# Reading a nanobody interface, change by change

Target, a four helix bundle protein from Mesorhizobium: MWFLLTSIKLAFPKMEQYALADQLRRSSKGICANLAEGFAKQTHSKPEFARFISMAMGSCSEVETWISYAFDLGYISQTQHDDWLRSYAHIYGMLINLREKLK

Starting nanobody: QVQLQESGGGSVQAGGSLTLSCAASGYDSIILVMGWFRQAPGKENEGVAAISSALGVTTYADSVKGRFTISRDNAKDTVYLRMNSLKPEDTAIYYCASLSYDLRTGLFNIYWGQGTQVTVSS

Predicted structure:
């Protein structure tokens, strides 16, 4: 699950591919940043923690968009595309469950 | 289940330094974020710093930025809080906490340590 955040650099060896890899890394880092910041605020405000979880979910959607671009441009295979989307859909589902617990 | 054990608390003069440690243990859990929280007498619990397990992304409370550093030893499931330039207002019980995904239940949980006292004298 978390391994995809570190595997992006293995898939994109060329310069044009580096720009897409950077977008994937930034959006993936955004998931982590929102989780850490929301967690640090969780004793102050459960609604605010939930808002950061929603932002982390938005970052997941951004990663999915960039995965679609990478596939459409031919930089990743159908197998990589399907595997990566499945992984981020799983992360998204986990974040939904976390946000629900904060109600 | 995740169990958290803090260490490294104690007394120090203003301007001094301390390093807190939090060792995490447990089975069938994925730790997503670990962090430090503190509670001074008569005050609300506040977040001090947190670090994500993936990519090591950190965040800090404004009151500790530039003085405190959170870090993680991935090999030992241990996080550290290096506290420099300590002030009397940093006096509190410091708690380690984790945001963890429990593989048995498929649910997130937040786990807390017992806390360690930090006292900063004028």
């Amino acid at each position: 699950m978390w391994f995809l955040l570190t595997s992006i650099k293995l898939a994109f060896p060329k310069m044009e591919q580096y720009a897409l890899a950077d977008q994937l890394r930034r959006s993936s880092k955004g998931i982590c940043a929102n989780l850490a910041e929301g967690f640090a605020k969780q004793t102050h405000s459960k609604p605010e923690f939930a808002r950061f979880i929603s932002m982390a979910m938005g970052s997941c959607s951004e990663v999915e968009t960039w995965i679609s671009y990478a596939f459409d441009l031919g930089y990743i295979s159908q197998t990589q595309h399907d595997d990566w989307l499945r992984s981020y859909a799983h992360i998204y589902g986990m974040l939904i469950n976390l946000r629900e617990k904060l109600k | 289940q995740v169990q958290l054990q803090e260490s490294g608390g104690g007394s120090v003069q203003a301007g001094g330094s301390l390093t807190l440690s939090c060792a995490a243990s447990g089975y069938d859990s994925i730790i997503l974020v670990m962090g430090w929280f503190r509670q001074a007498p008569g005050k609300e619990n506040e977040g001090v710093a947190a670090i994500s397990s993936a990519l090591g992304v950190t965040t800090y409370a404004d009151s500790v930025k530039g003085r405190f550093t959170i870090s993680r030893d991935n090999a030992k499931d241990t996080v550290y809080l290096r506290m420099n330039s300590l002030k009397p207002e940093d006096t509190a019980i410091y708690y380690c906490a984790s945001l963890s995904y429990d593989l048995r239940t498929g649910l997130f949980n937040i786990y807390w340590g017992q806390g360690t006292q930090v006292t900063v004298s004028s």

The site spans the target's N-terminal loop and the helical surface around Cys32, Ala36, Phe39, Met94 and Leu98. The nanobody meets it with all three CDR loops and several framework residues. Numbering runs sequentially along each chain and follows no antibody scheme. All structures and binding outcomes here are predicted, not measured.

## Trial 1: L55K

What happens when CDR2's Leu55 becomes lysine?

Result: The change is computed to be unfavorable. Leucine rests against the target's Lys29 and Cys32, whereas lysine keeps only a backbone hydrogen bond with Lys29. The binder's Ala54 also leaves the target's Trp2. Lost nonpolar packing is a likely cause.

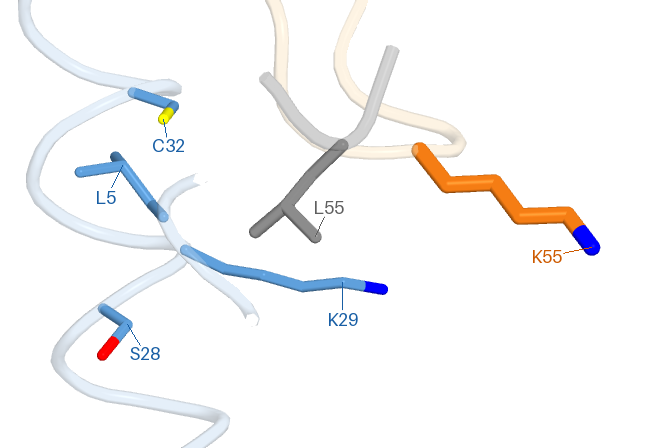
L55K beside target Leu5, Ser28, Lys29 and Cys32, with the old side chain gray, the new one orange and target residues blue. In every panel, a dashed line is a polar contact in that particular model; the text follows the consensus of the predictions, so the two can differ.

## Trial 2: L55D

How does aspartate fare at the same position?

Result: This variant is far inferior by the score and has no reliable pose. Although the target's Lys29 offers an opposite charge, a short acid probably cannot replace leucine's packing.

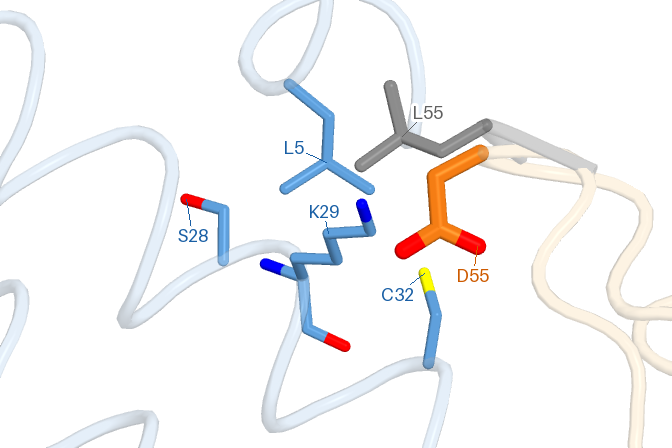
L55D laid onto the earlier design's pose, near target Ser28, Lys29 and Cys32.

## Trial 3: I30L and F108E

What follows from leucine at CDR1 position 30 and glutamate at CDR3 position 108?

Result: The pair is computed to be about neutral and is not kept. Residue 30 stays peripheral, brushing the target's Met1 instead of Trp2. Like phenylalanine, Glu108 lies against target Met94 and Leu98 and forms a backbone hydrogen bond with Lys101, suggesting that the ring is not essential.

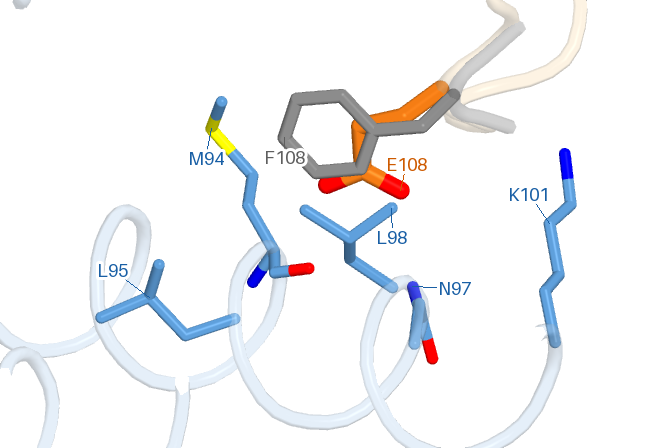
F108E with target Met94, Leu98 and Lys101.

## Trial 4: I30T and L99Y

What if Ile30 becomes threonine and CDR3's Leu99 becomes tyrosine?

Result: The variant is expected to be a much weaker binder, and its placement is uncertain. Ile30 only grazes the target's Trp2, while Leu99 sits against its Phe39 and Leu98. Tyrosine may fit poorly there, but the two effects cannot be separated.

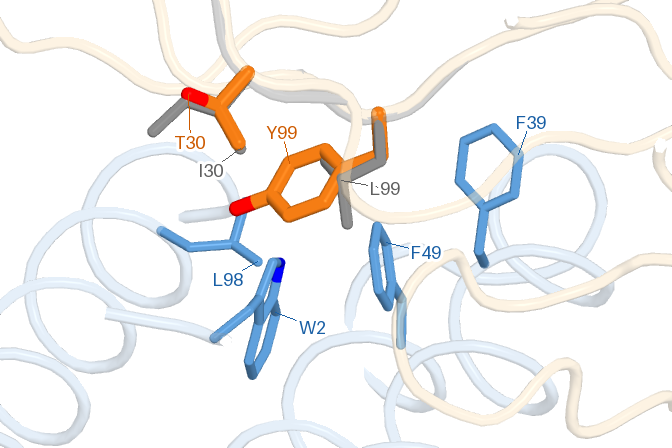
L99Y and I30T laid onto the earlier design's pose, with target Trp2, Phe39 and Leu98.

## Trial 5: S98E and L99V

How do glutamate at 98 and valine at 99 affect CDR3?

Result: They are computed to be strongly unfavorable, and no dependable pose emerges. The binder's Ser98 lies at the edge of target Phe39, so glutamate may bring charge into nonpolar surroundings. Valine may also fall short of leucine's reach.

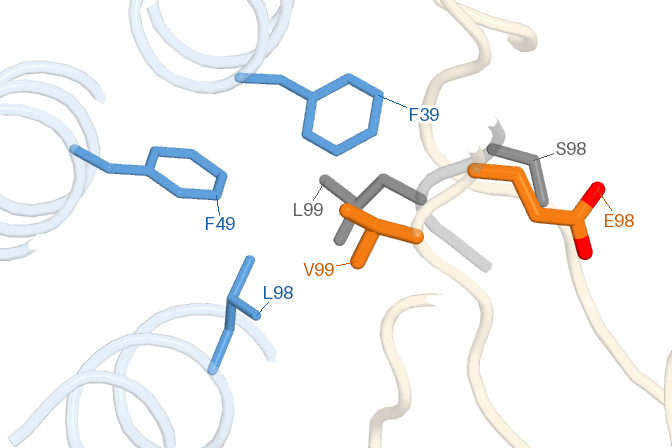
L99V and S98E near target Phe39, Phe49 and Leu98.

## Trial 6: S53T and I110E

What comes of threonine at CDR2 position 53 with glutamate at CDR3 position 110?

Result: The pair is inferior by the score. Thr53 makes a faint new contact with target Trp2, and Glu110 keeps isoleucine's contact with Phe39 while hydrogen bonding to Gln42. However, the target's Thr43 loses a hydrogen bond from framework Asn45 and its contact with framework Trp112, which may outweigh those gains.

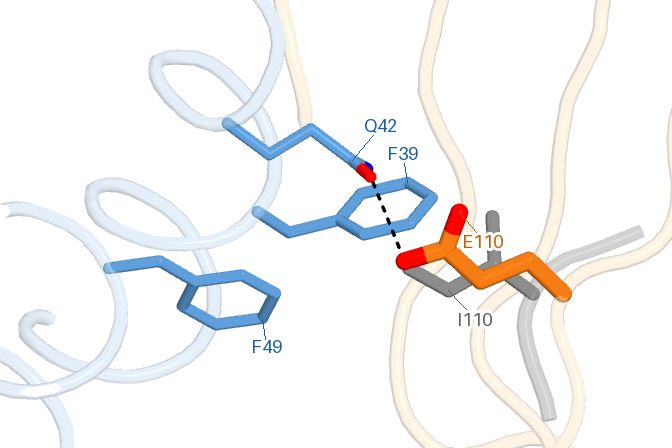
I110E with target Phe39, Gln42 and Phe49.

## Trial 7: S52I

What does isoleucine do in place of CDR2's Ser52?

Result: A much weaker binder is expected, with no trustworthy pose. Serine just reaches the target's Cys32, and a larger, branched side chain may crowd the loop against that helix.

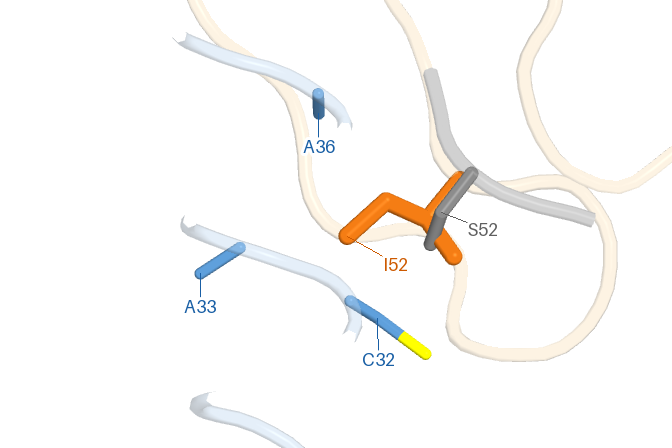
S52I near target Cys32, Ala33 and Ala36.

## Trial 8: A54I and V57T

How does CDR2 respond to isoleucine at 54 and threonine at 57?

Result: By the score, the variant is far inferior. Residue 54 trades the target's Trp2 for Phe3, and residue 57 keeps Ala33 but loses Cys32. The binder's Asn109 also drops its hydrogen bond to target Lys101. CDR2 may be seated less well, though neither change is isolated.

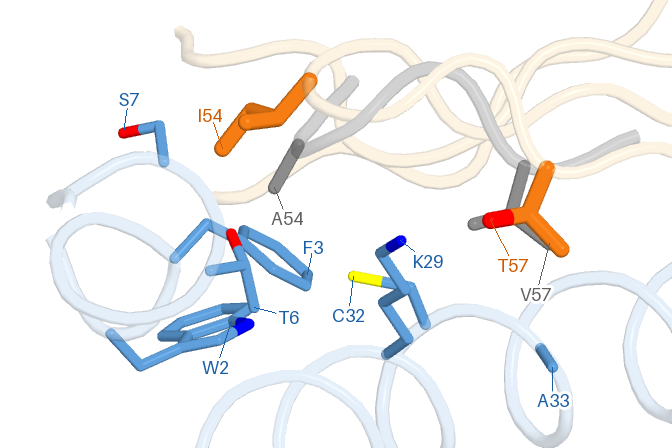
V57T and A54I with target Trp2, Phe3, Cys32 and Ala33.

## Trial 9: I110P

What happens when Ile110 becomes proline?

Result: Proline is computed to be unfavorable. It gives up the target's Phe39 and only skims Lys101. The binder also loses a hydrogen bond from Asn45 to Thr43 and the contact of Ala54 with Trp2. Proline's constrained ring probably cannot cover Phe39 as isoleucine does.

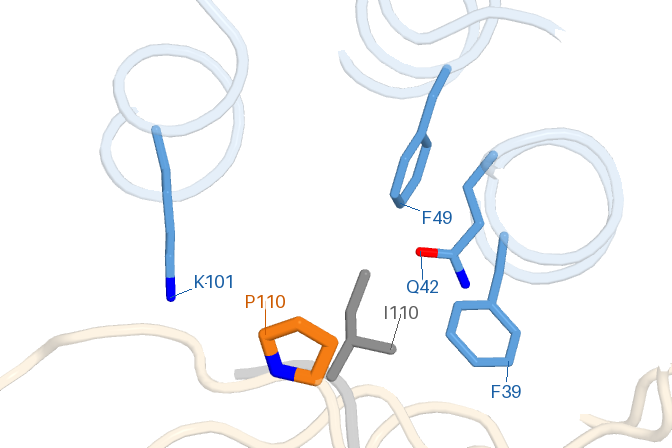
I110P with target Phe39, Gln42 and Lys101.

## Trial 10: L32I and Y101I

What is the effect of isoleucine at both CDR1 position 32 and CDR3 position 101?

Result: The variant is expected to be a stronger binder and, with both changes, becomes the best design so far. Residue 32 still meets target Trp2, and residue 101 still meets Met94. The binder's Leu107 and Phe108 now reach target Asn97 and Leu95, respectively, while Asn109 loses its hydrogen bond to Lys101. CDR3 may settle closer, but the credit belongs to the pair.

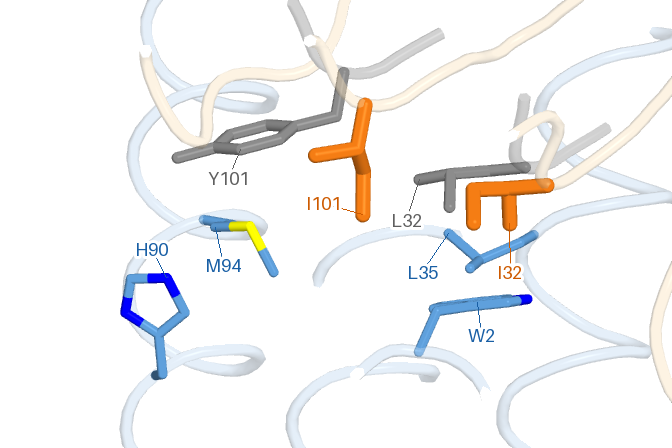
L32I and Y101I with target Trp2, Leu35 and Met94.

## Trial 11: A54Q

How does glutamine compare with alanine at CDR2 position 54?

Result: Glutamine is superior by the score and is carried forward. In the best design so far, alanine only brushes the target's Trp2, Thr6 and Cys32. Glutamine lies against Leu4, so its long, flexible side chain seems suited to the target's N-terminal loop.

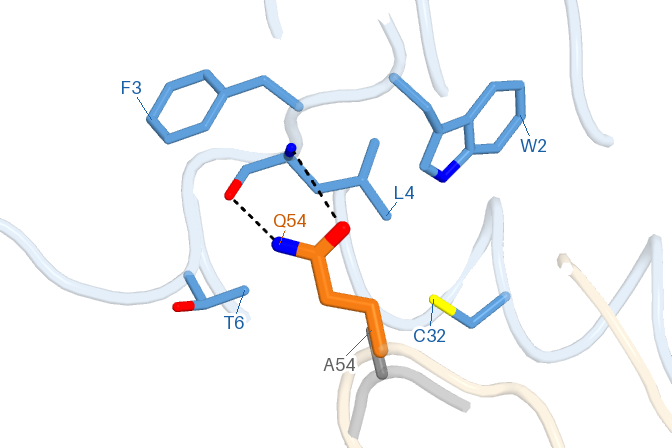
A54Q with target Trp2, Leu4, Thr6 and Cys32.

## Trial 12: L55Y

With Gln54 in place, what does tyrosine do at position 55?

Result: The change is computed to be favorable and joins the best design so far. Tyrosine retains leucine's contacts with target Thr6, Lys29 and Cys32, adds Leu4 and Ser28, and hydrogen bonds to Ser28 and the Leu5 backbone. The binder's Val57 loses Cys32. A broad ring with a polar tip appears to bridge loop and helix, supplying packing that the charged replacements probably lack.

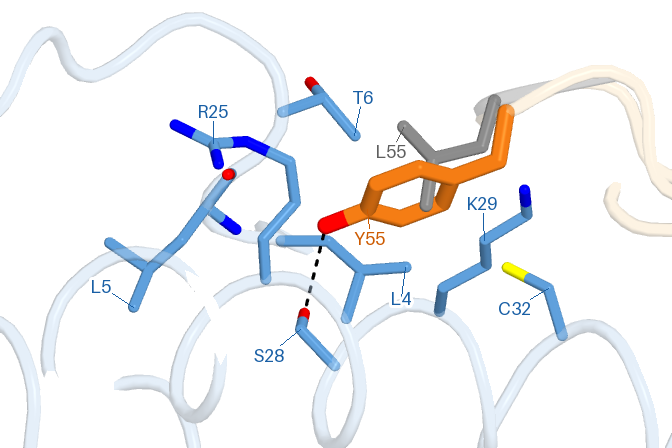
L55Y with target Leu4, Leu5, Thr6, Ser28, Lys29 and Cys32.

## Trial 13: S52M and S98Q

What if the binder's Ser52 becomes methionine and its Ser98 becomes glutamine?

Result: This design is expected to be a far weaker binder. Met52 extends serine's contact with target Cys32 to Ala33 and Ala36, while residue 98 remains marginal to Phe39. Elsewhere, binder Val33 loses target Leu35, which Phe108 picks up, and hydrogen bonds from Asn45 to Thr43 and from Gln54 to Trp2 disappear. Added bulk at either position may displace the binder.

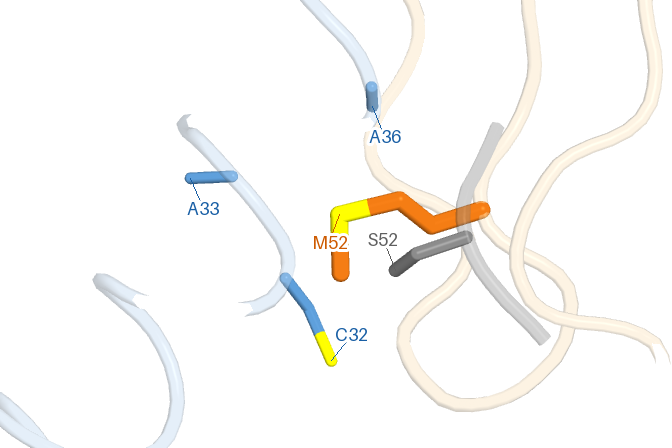
S52M with target Cys32, Ala33 and Ala36.

## Trial 14: G35M

How does methionine fare in place of the binder's Gly35?

Result: It is computed to be highly unfavorable, leaving the pose unresolved. Glycine makes only slight contact with the target's Phe39, but its lack of a side chain may leave room that the ring needs.

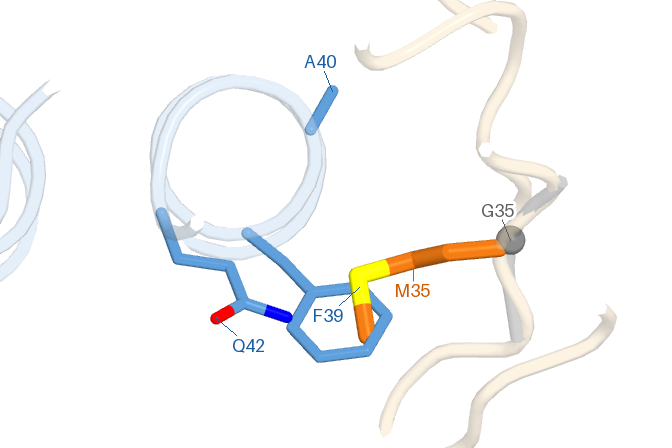
G35M laid onto the earlier design's pose, near target Phe39, Ala40 and Gln42.

## Trial 15: N109V

What happens when CDR3's Asn109 becomes valine?

Result: The variant is about level by the score and is not kept. Asparagine hydrogen bonds to target Lys101 in the best design so far, whereas valine has no lasting contact. That bond seems to contribute little.

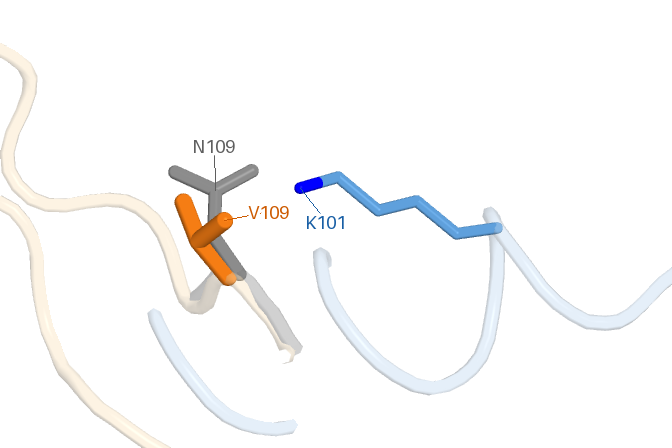
N109V near target Lys101.

## Trial 16: L99G

What does glycine do in place of Leu99?

Result: A weaker binder is expected. Glycine loses the target's Leu98 and scarcely reaches Phe39. Binder Val33 and Leu107 also lose target Leu35 and Asn97, respectively, while Val57 shifts from Lys29 to Cys32 and Ile110 gains Gln42. Leucine probably fills a nonpolar gap that glycine leaves empty.

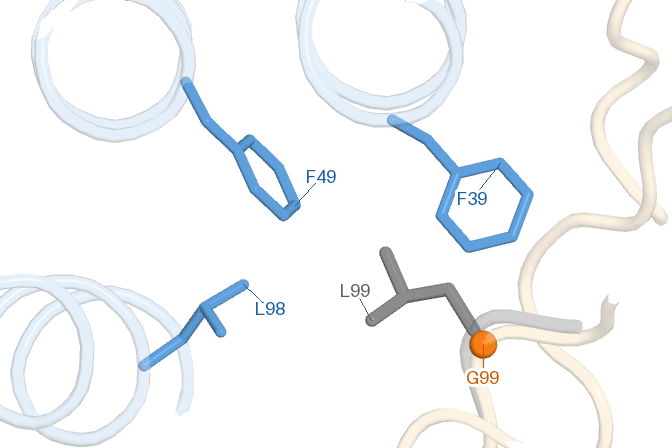
L99G with target Phe39, Phe49 and Leu98.

## The final design

The best design overall comes from trial 12 and carries L32I, A54Q, L55Y and Y101I. It is far superior to the start by the score, and its interface is predicted with confidence.

Final sequence: QVQLQESGGGSVQAGGSLTLSCAASGYDSIIIVMGWFRQAPGKENEGVAAISSQYGVTTYADSVKGRFTISRDNAKDTVYLRMNSLKPEDTAIYYCASLSIDLRTGLFNIYWGQGTQVTVSS

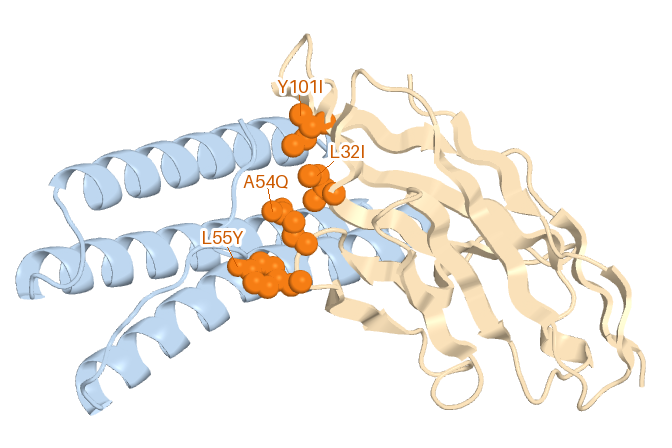
The whole final complex, with the target pale blue, the binder pale orange and the side chains that differ from the start as orange spheres.

## What this target wants

The predictions favor nonpolar cover for the target's Phe39, supplied by binder Val33, Phe37, Ala97, Leu99 and Ile110, with framework Asn45 and Trp112 holding the nearby Thr43. At the target's N-terminal loop, they favor a long, neutral side chain at binder position 54 and an aromatic ring with a hydrogen-bonding tip at 55. Isoleucines at 32 and 101, tested only together, suit target Trp2 and Met94. Position 109 appears tolerant, and 108 may be too.

The predictions argue for keeping binder Gly35 and Ser52 small, and against lysine or aspartate at 55, glycine at 99 and proline at 110. Enlarging Ser98, replacing Leu99 with tyrosine or valine, and putting glutamate at 110 also look risky, though each is tested only alongside another change.